Designing a nanobody against a DUF5405 protein

The target is a DUF5405 domain-containing protein from Gammaproteobacteria.

Target sequence: MMLDPIDGVYISGTRFAIQRHVDTENNTIIWRLLSYNRRTRCYSLVCCHSDPWMLAIDLVSYHVQNVKGKGIKTLDVYREAVDIISRRCETAINLLRPETLGGALNV

Starting nanobody, numbered sequentially rather than by antibody convention: QLQLVESGGGLVQAGGSLRLSCTASGSALNMGWFRQGPGKEREFVAVIIIEVGTKYYVDSVKGRFTISRDNAKNTLYLQMNSLKSEDTAVYYCAAFDYANPGKWYWGKGTRVTVSS

Here is the predicted structure of the unmutated complex.
């Protein structure tokens, strides 16, 4: 799948990115969750939502599943990962909002 | 299967207050509020992350709305103060578990109408 990187923000500490796409034909905003595969060096579309917070929650959920499967055992490490990644998603969403796109710093 | 039941919606004058409740049939899930205004798409309002207790709000409600949860009653609340006409919407309780990616649970919604 060919991905347009112009309106995307990578979420540090994960292999995911959040992309805001304006569908001009339907006059709607589509938020895309993208996953980077380091082996193939390609991006894949994971899911779409009209609300970016649904996307952020799904991103964190997929990240937690990856971390959990790699033997993370302590509740504190899990809690910290969830909080840190959620805050990074909030920052990315705010940077990609229409009212801030012209002046926002890239993350 | 998780069940979510919202209550507390109604008609209120601008500047007034209203408290929404959502009771869940299960526990240990993260919960939040979304809303859908007339002719608009559903939008995020607030979420509370149970594991860390962190709360997030959409900018338009910051300082006016407060999300909270009573874990013993398995109930999520949304205290809405200084209500504006643009807050008119059907409010939906939502729940999710980070262990189940892409799995969302939704209530049927409760209507809030703010008259000017």
């Amino acid at each position: 799948m060919m991905l347009d990187p112009i309106d995307g923000v990578y979420i540090s500490g994960t292999r995911f990115a959040i992309q805001r796409h304006v569908d001009t034909e339907n006059n709607t905003i589509i938020w895309r969750l993208l996953s980077y595969n380091r082996r193939t060096r390609c991006y894949s579309l994971v899911c779409c939502h009209s609300d970016p917070w649904m996307l952020a929650i799904d991103l964190v959920s997929y990240h937690v599943q990856n971390v959990k499967g790699k033997g993370i055992k302590t509740l504190d490490v899990y809690r910290e990962a969830v909080d840190i990644i959620s805050r990074r998603c909030e920052t990315a969403i705010n940077l990609l909002r229409p009212e801030t796109l012209g002046g926002a710093l890239n993350v | 299967q998780l069940q979510l039941v919202e209550s507390g919606g109604g008609l209120v004058q601008a500047g007034g207050s209203l408290r929404l409740s959502c009771t869940a049939s299960g526990s240990a899930l993260n919960m939040g509020w979304f809303r859908q205004g007339p002719g608009k798409e559903r939008e995020f309002v607030a979420v509370i992350i149970i594991e860390v207790g962190t709360k997030y709000y959409v900018d338009s409600v910051k300082g006016r709305f407060t999300i909270s949860r009573d874990n013993a009653k398995n109930t999520l609340y949304l205290q809405m103060n200084s209500l504006k006409s643009e807050d008119t919407a059907v409010y939906y309780c939502a729940a999710f578990d980070y262990a189940n990616p892409g799995k969302w649970y939704w209530g049927k919604g409760t209507r809030v109408t703010v008259s000017s």

All structures and outcomes here are predictions from computer-built interfaces, not measurements.

What happens with T54R and F96R in the binder, where T54 hydrogen-bonds to target D83 and F96 rests on target I57? The variant outperforms the start in silico and becomes the current lead. The pose shifts, and R54 forms salt bridges with target D83 and E90, despite the positive R87 nearby. R96 pairs with target D58 and hydrogen-bonds to S61. Matching these acidic patches probably helps, though neither arginine can be credited alone.

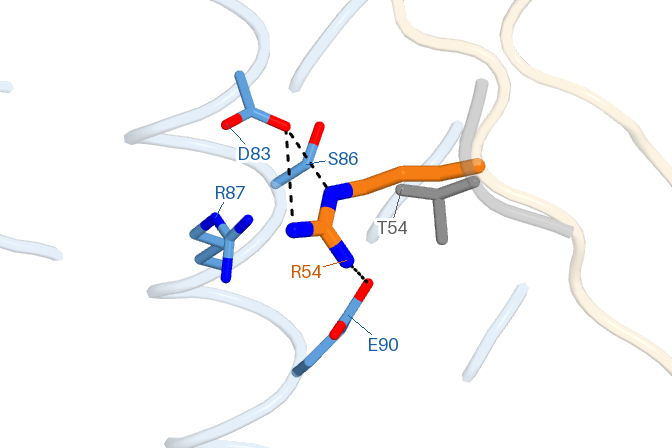
T54R by target D83, S86, R87 and E90, with the old side chain in gray (overlaid on the new pose), the new in orange and target residues in blue. Only one of the repeated predictions is pictured each time, with dashes for its possible hydrogen bonds; the text counts only contacts that most of the models share.

Can lysine serve those same acids, if R54K comes with L29N, which replaces a leucine touching target S61 and V64? By the model, the pair is far less likely to bind, and no reliable pose emerges. Lysine keeps the charge, so its shorter reach or the loss of leucine's nonpolar surface may be responsible.

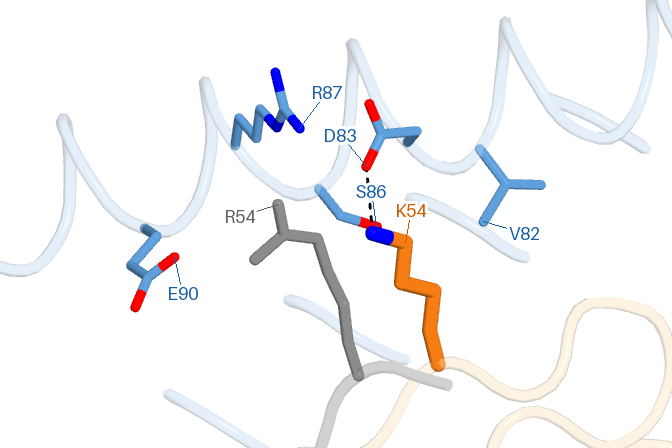
R54K near target D83, R87 and E90.

What if R54E reverses the charge beside target D83, R87 and E90, while V52I enlarges a valine lying against target R79, V82 and D83? This step underperforms badly in silico. The binder cannot be placed with confidence, so repulsion from the target's acids and crowding at position 52 are only conjectures.

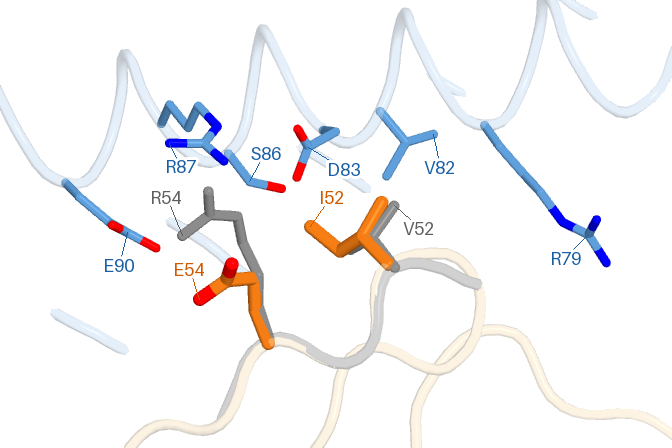
R54E and V52I overlaid on the earlier pose, near target R79, V82, D83 and E90.

Binder I49 touches target V60, and binder P101 lies along target S61, Y62 and Q65. How do I49H and P101Y fare? Binding becomes much less likely, by the model, with no dependable arrangement. Histidine brings polarity to a nonpolar contact and tyrosine removes proline's backbone restraint; either could matter.

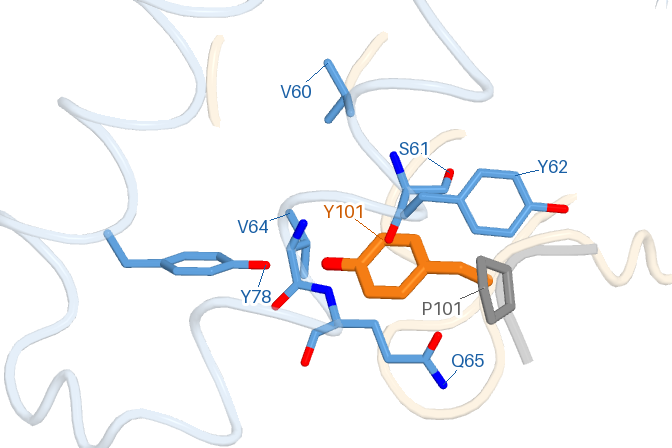
P101Y overlaid on the earlier pose, near target S61, Y62 and Q65.

Suppose V52Y adds a ring beside target V82, while Y56I removes one that contacts target W53 and I57 and hydrogen-bonds to E90. What follows? In silico, the variant falls far below the current lead and finds no convincing pose. Isoleucine cannot supply that hydrogen bond, and tyrosine may be too large at position 52.

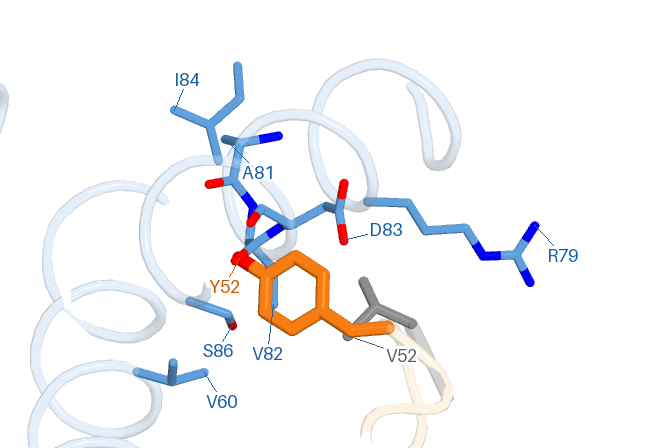
V52Y overlaid on the earlier pose, near target R79, V82 and D83.

What about R54W, at the arginine bridging target D83 and E90, with Y98V, at a tyrosine touching target V64 and Y78? The model finds this design far less likely to bind and leaves its placement uncertain. Giving up both charge pairing and tyrosine's broad surface is a plausible cause.

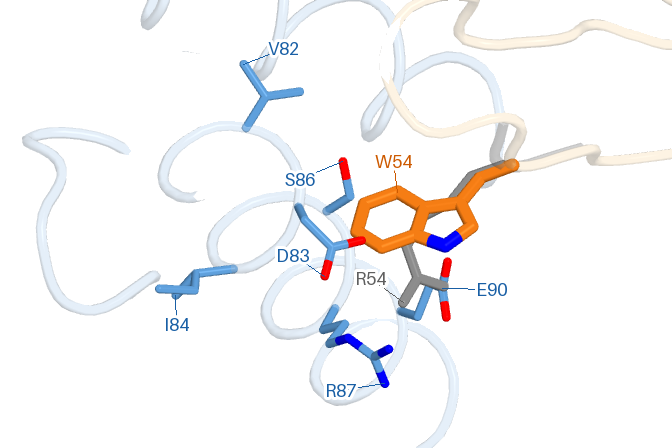
R54W overlaid on the earlier pose, near target D83, R87 and E90.

Binder W104 covers target M54 and I57, and binder P101 still meets target S61, Y62 and Q65. What do P101M and W104V do? They underperform heavily in silico, yielding no trustworthy structure. A looser loop and a smaller hydrophobic side chain could each contribute.

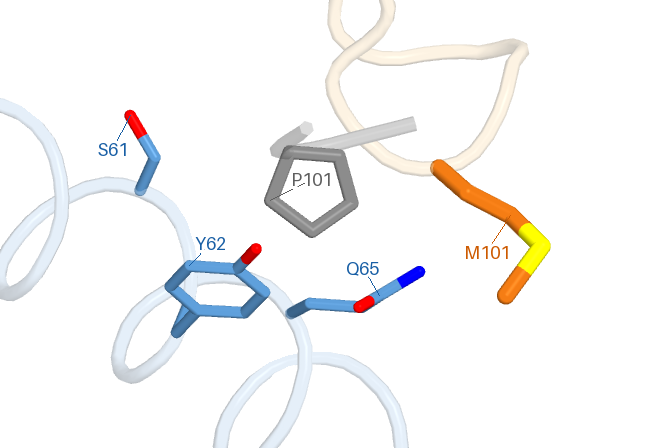
P101M overlaid on the earlier pose, near target S61, Y62 and Q65.

How does the surface around target D83, which binder V52 and R54 both touch, respond to V52L and R54Y? The pair is much less likely to bind, by the model, and its contacts cannot be assigned. Leucine may need more room than valine, while tyrosine cannot form salt bridges.

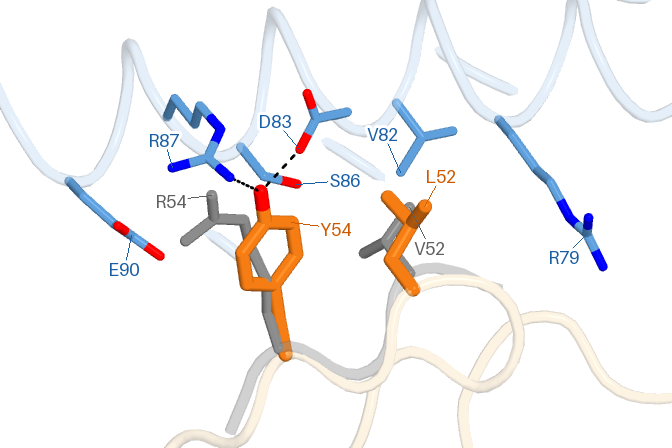
R54Y and V52L near target R79, V82, D83 and E90.

What if both new arginines change, with R54I opposite target D83 and E90, and R96K opposite target D58 and S61? This step underperforms by a wide margin in silico, without a settled pose. Perhaps lysine cannot reproduce arginine's hydrogen-bond geometry, or isoleucine sits poorly among charged neighbours.

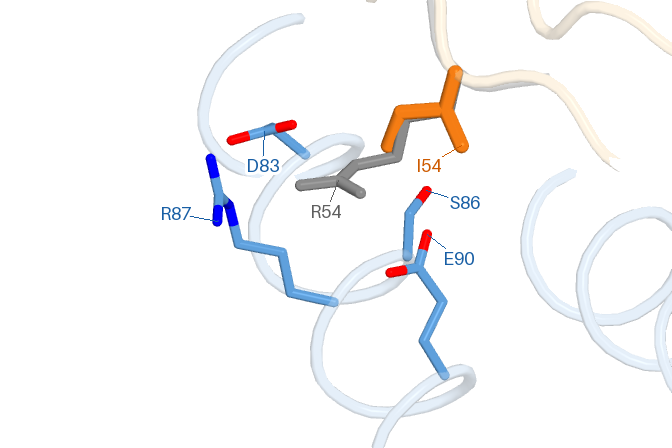
R54I overlaid on the earlier pose, near target D83, S86, R87 and E90.

Binder A99 only grazes target Q65, as binder G102 does target Y62. What comes of A99D and G102L? The result is more likely to bind, by the model, and becomes the current lead. D99 makes a backbone hydrogen bond with target K68, and L102 settles against target S61 and Y62. Binder P101 gains a backbone hydrogen bond to target S61, while binder N30 loses its bond to that serine. Closer engagement of the loop with this helix probably explains the joint gain.

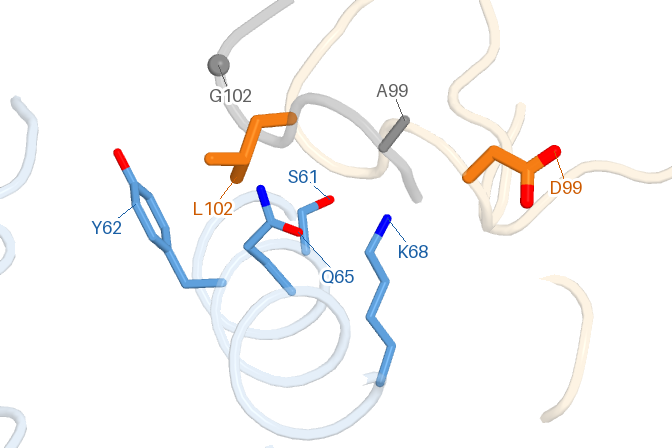
G102L and A99D near target S61, Y62, Q65 and K68.

Binder N30 now just brushes target I57 and S61, while binder E51 has a salt bridge and a backbone hydrogen bond with target R79. Where do N30M and E51I take the design? It outperforms the current lead in silico, and both substitutions are carried forward. M30 lies against target I57 and V60, and I51 against target Y78, R79 and V82. Covering these largely nonpolar patches seems to outweigh the lost bonds and some lost packing by binder I49 and Y56.

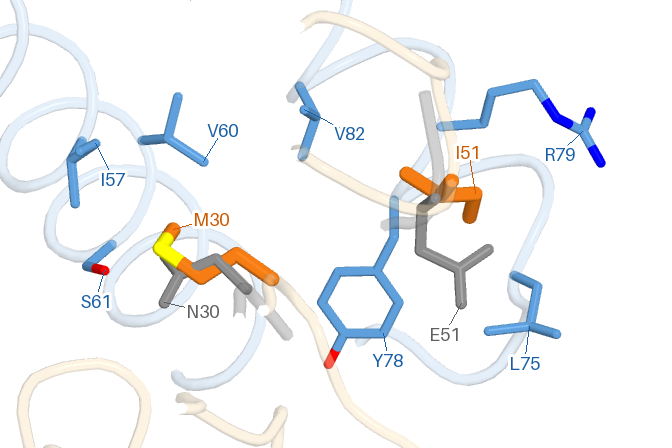
E51I and N30M near target I57, V60, Y78, R79 and V82.

On this background, what is the effect of R54H and R96N, given the arginines' salt bridges to target D83, E90 and D58? By the model, binding is about as likely as before, so the current lead stays. H54 hydrogen-bonds to target D83, S86 and R87, and N96 keeps the bond to target S61. Hydrogen bonds can apparently stand in for charge pairing here.

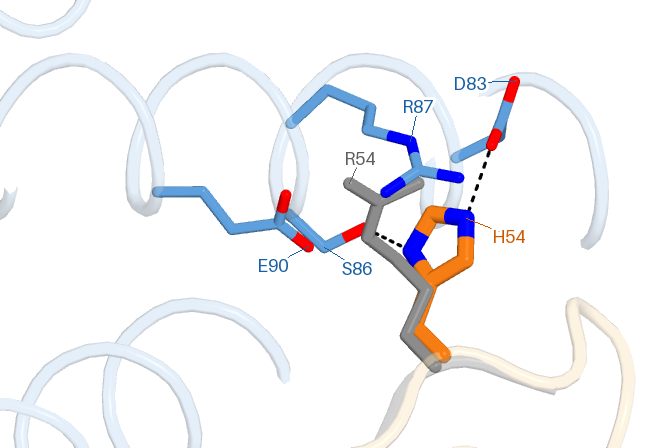
R54H near target D83, S86, R87 and E90.

Binder L29 touches target V60 and V64; binder Y56 touches target W53 and A56 and hydrogen-bonds to E90. What should we expect from L29H and Y56E? They underperform severely in silico. H29 contacts target S61 and V64, while E56 still reaches target W53 but puts a negative charge beside E90. That repulsion is a likely cost, although the histidine may share the blame.

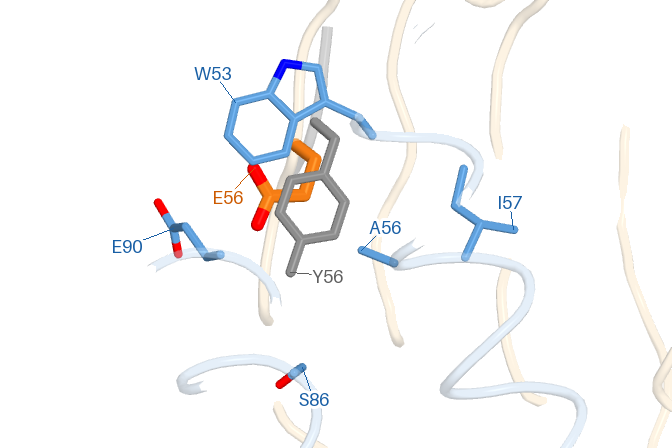
Y56E near target W53, A56 and E90.

How about R54S and R96Y, a small side chain for the arginine at target D83 and E90, and a ring for the one at target D58 and S61? The variant is far less likely to bind, by the model. S54 makes no lasting contact, and Y96 leans on target S61 and hydrogen-bonds to Q65. Binder D99 and P101 lose their backbone bonds to the target, suggesting a disturbed loop on top of the missing salt bridges.

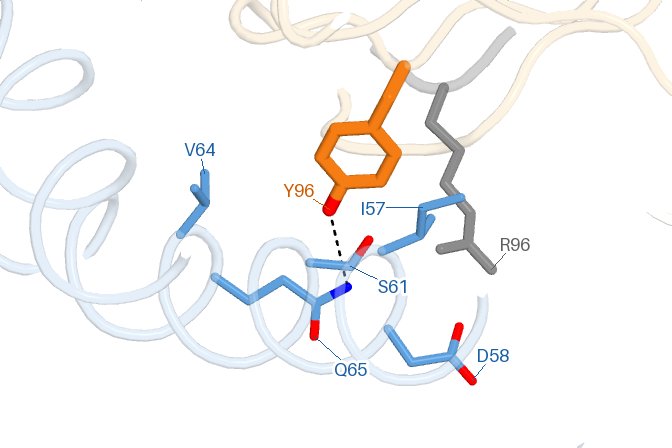
R96Y near target D58, S61 and Q65.

What if M30N reverts the methionine on target I57 and V60, and R96Q removes the charge paired with target D58? The design performs about equally in silico and is not adopted. Both new side chains hydrogen-bond to target S61, and binder I49 picks up target I57 and V60, which may compensate.

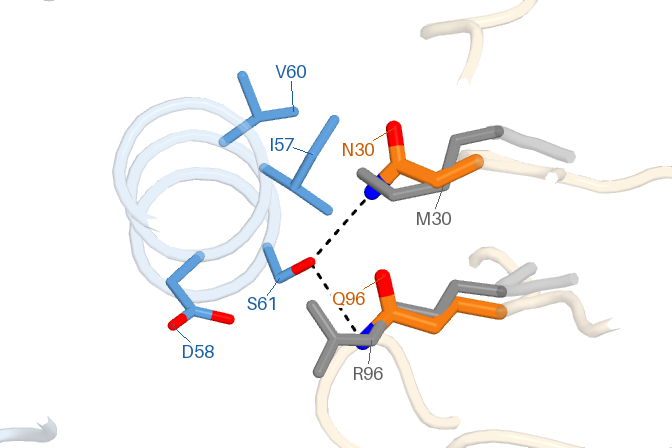
M30N and R96Q near target I57, D58, V60 and S61.

And if M30N instead accompanies V52T, at the valine touching target V82 and D83? The model sees little change in the likelihood of binding, and the current lead stands. N30 only skims the target, but T52 keeps valine's contacts, probably because their shapes are alike. Methionine at position 30 looks dispensable.

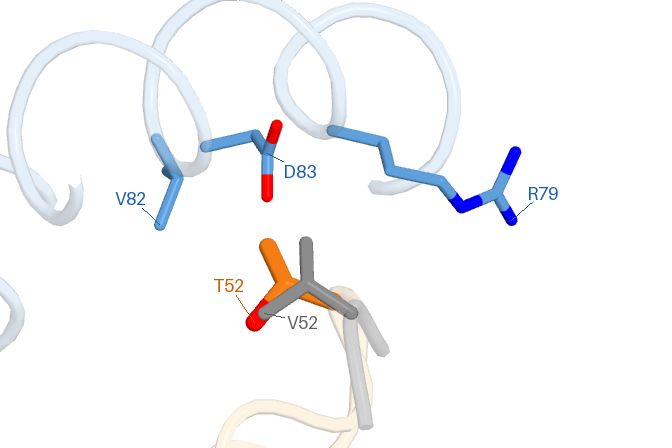
V52T near target R79, V82 and D83.

What happens when M30F changes the contact with target I57 and V60, and R54P replaces the arginine bonded to target D83, S86 and E90? The variant roughly ties in silico and is set aside. F30 covers the same residues as methionine, while P54 hardly reaches target S86 and E90. The contacts do not explain why losing the salt bridges costs so little.

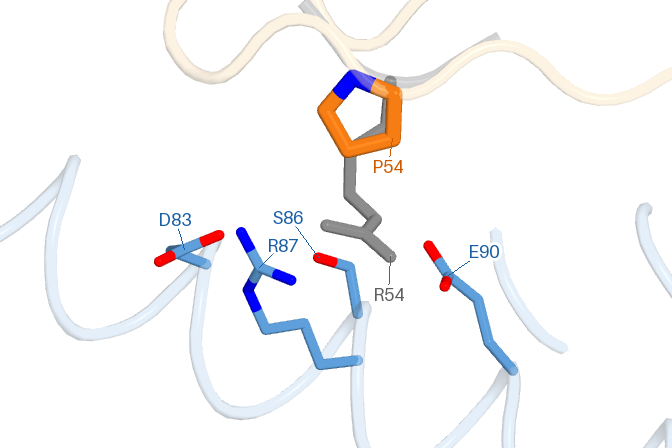
R54P near target D83, S86, R87 and E90.

Binder A28 has no consistent target partner. What does A28F do alongside V52T, again facing target V82 and D83? Binding is about equally likely, by the model, and neither substitution is kept. F28 finds no stable contact either, and T52 preserves the packing, which would account for the tie.

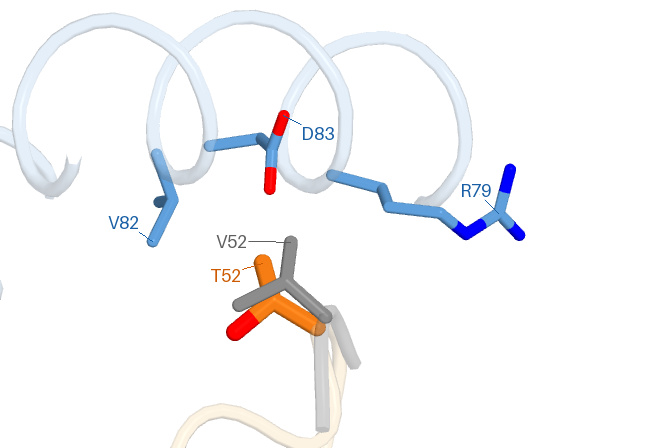
V52T beside target R79, V82 and D83.

What of R54T, restoring threonine opposite target D83 and E90, with R96P in place of the arginine bonded to target D58 and S61? This step greatly underperforms in silico and gives no credible pose. Proline cannot donate the hydrogen bond to target S61 and may distort the binder's backbone, though the simultaneous loss of R54 clouds the cause.

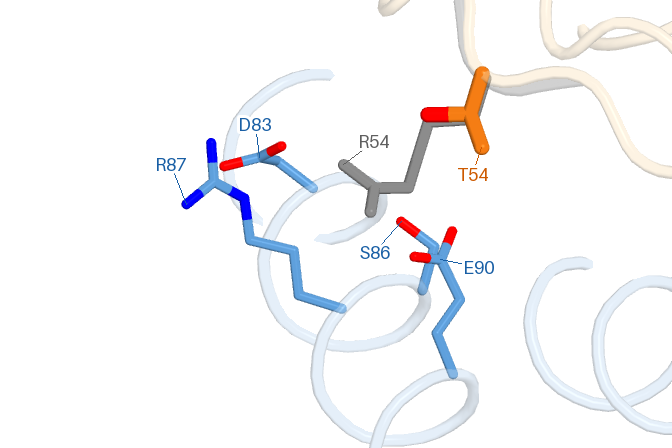
R54T overlaid on the earlier pose, near target D83, S86, R87 and E90.

The best design overall carries N30M, E51I, T54R, F96R, A99D and G102L, and by the model it is far more likely to bind than the start, with a confidently predicted interface.

Final sequence: QLQLVESGGGLVQAGGSLRLSCTASGSALMMGWFRQGPGKEREFVAVIIIIVGRKYYVDSVKGRFTISRDNAKNTLYLQMNSLKSEDTAVYYCAARDYDNPLKWYWGKGTRVTVSS

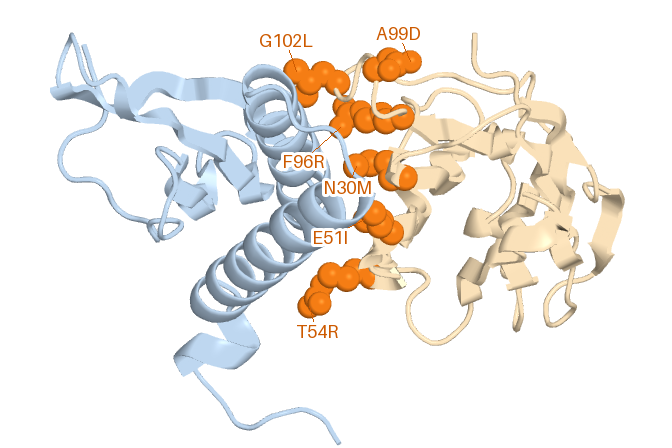
The final complex, with the target pale blue, the binder pale orange and side chains that differ from the start as orange spheres.

So what does this target want? The predictions favor nonpolar coverage of its helices: binder I51 on target Y78, R79 and V82, binder L102 on target S61 and Y62, and binder L29 on target V60 and V64. They also favor keeping the binder's aromatic Y56, Y98 and W104, and a loop in which D99 and P101 make backbone hydrogen bonds. Binder position 52 suits a compact valine or threonine, while position 30 is permissive.

Facing the target's acids, the predictions favor arginine at binder positions 54 and 96, without requiring it. In the most developed design, position 96 accepts asparagine or glutamine, which keep the bond to target S61, and position 54 accepts histidine or even proline.

The predictions argue against acidic side chains at binder 54 or 56, extra bulk at 52, polar replacements for L29, tyrosine or proline at 96, and replacing P101. Because the substitutions all come in pairs, each of these preferences remains an inference.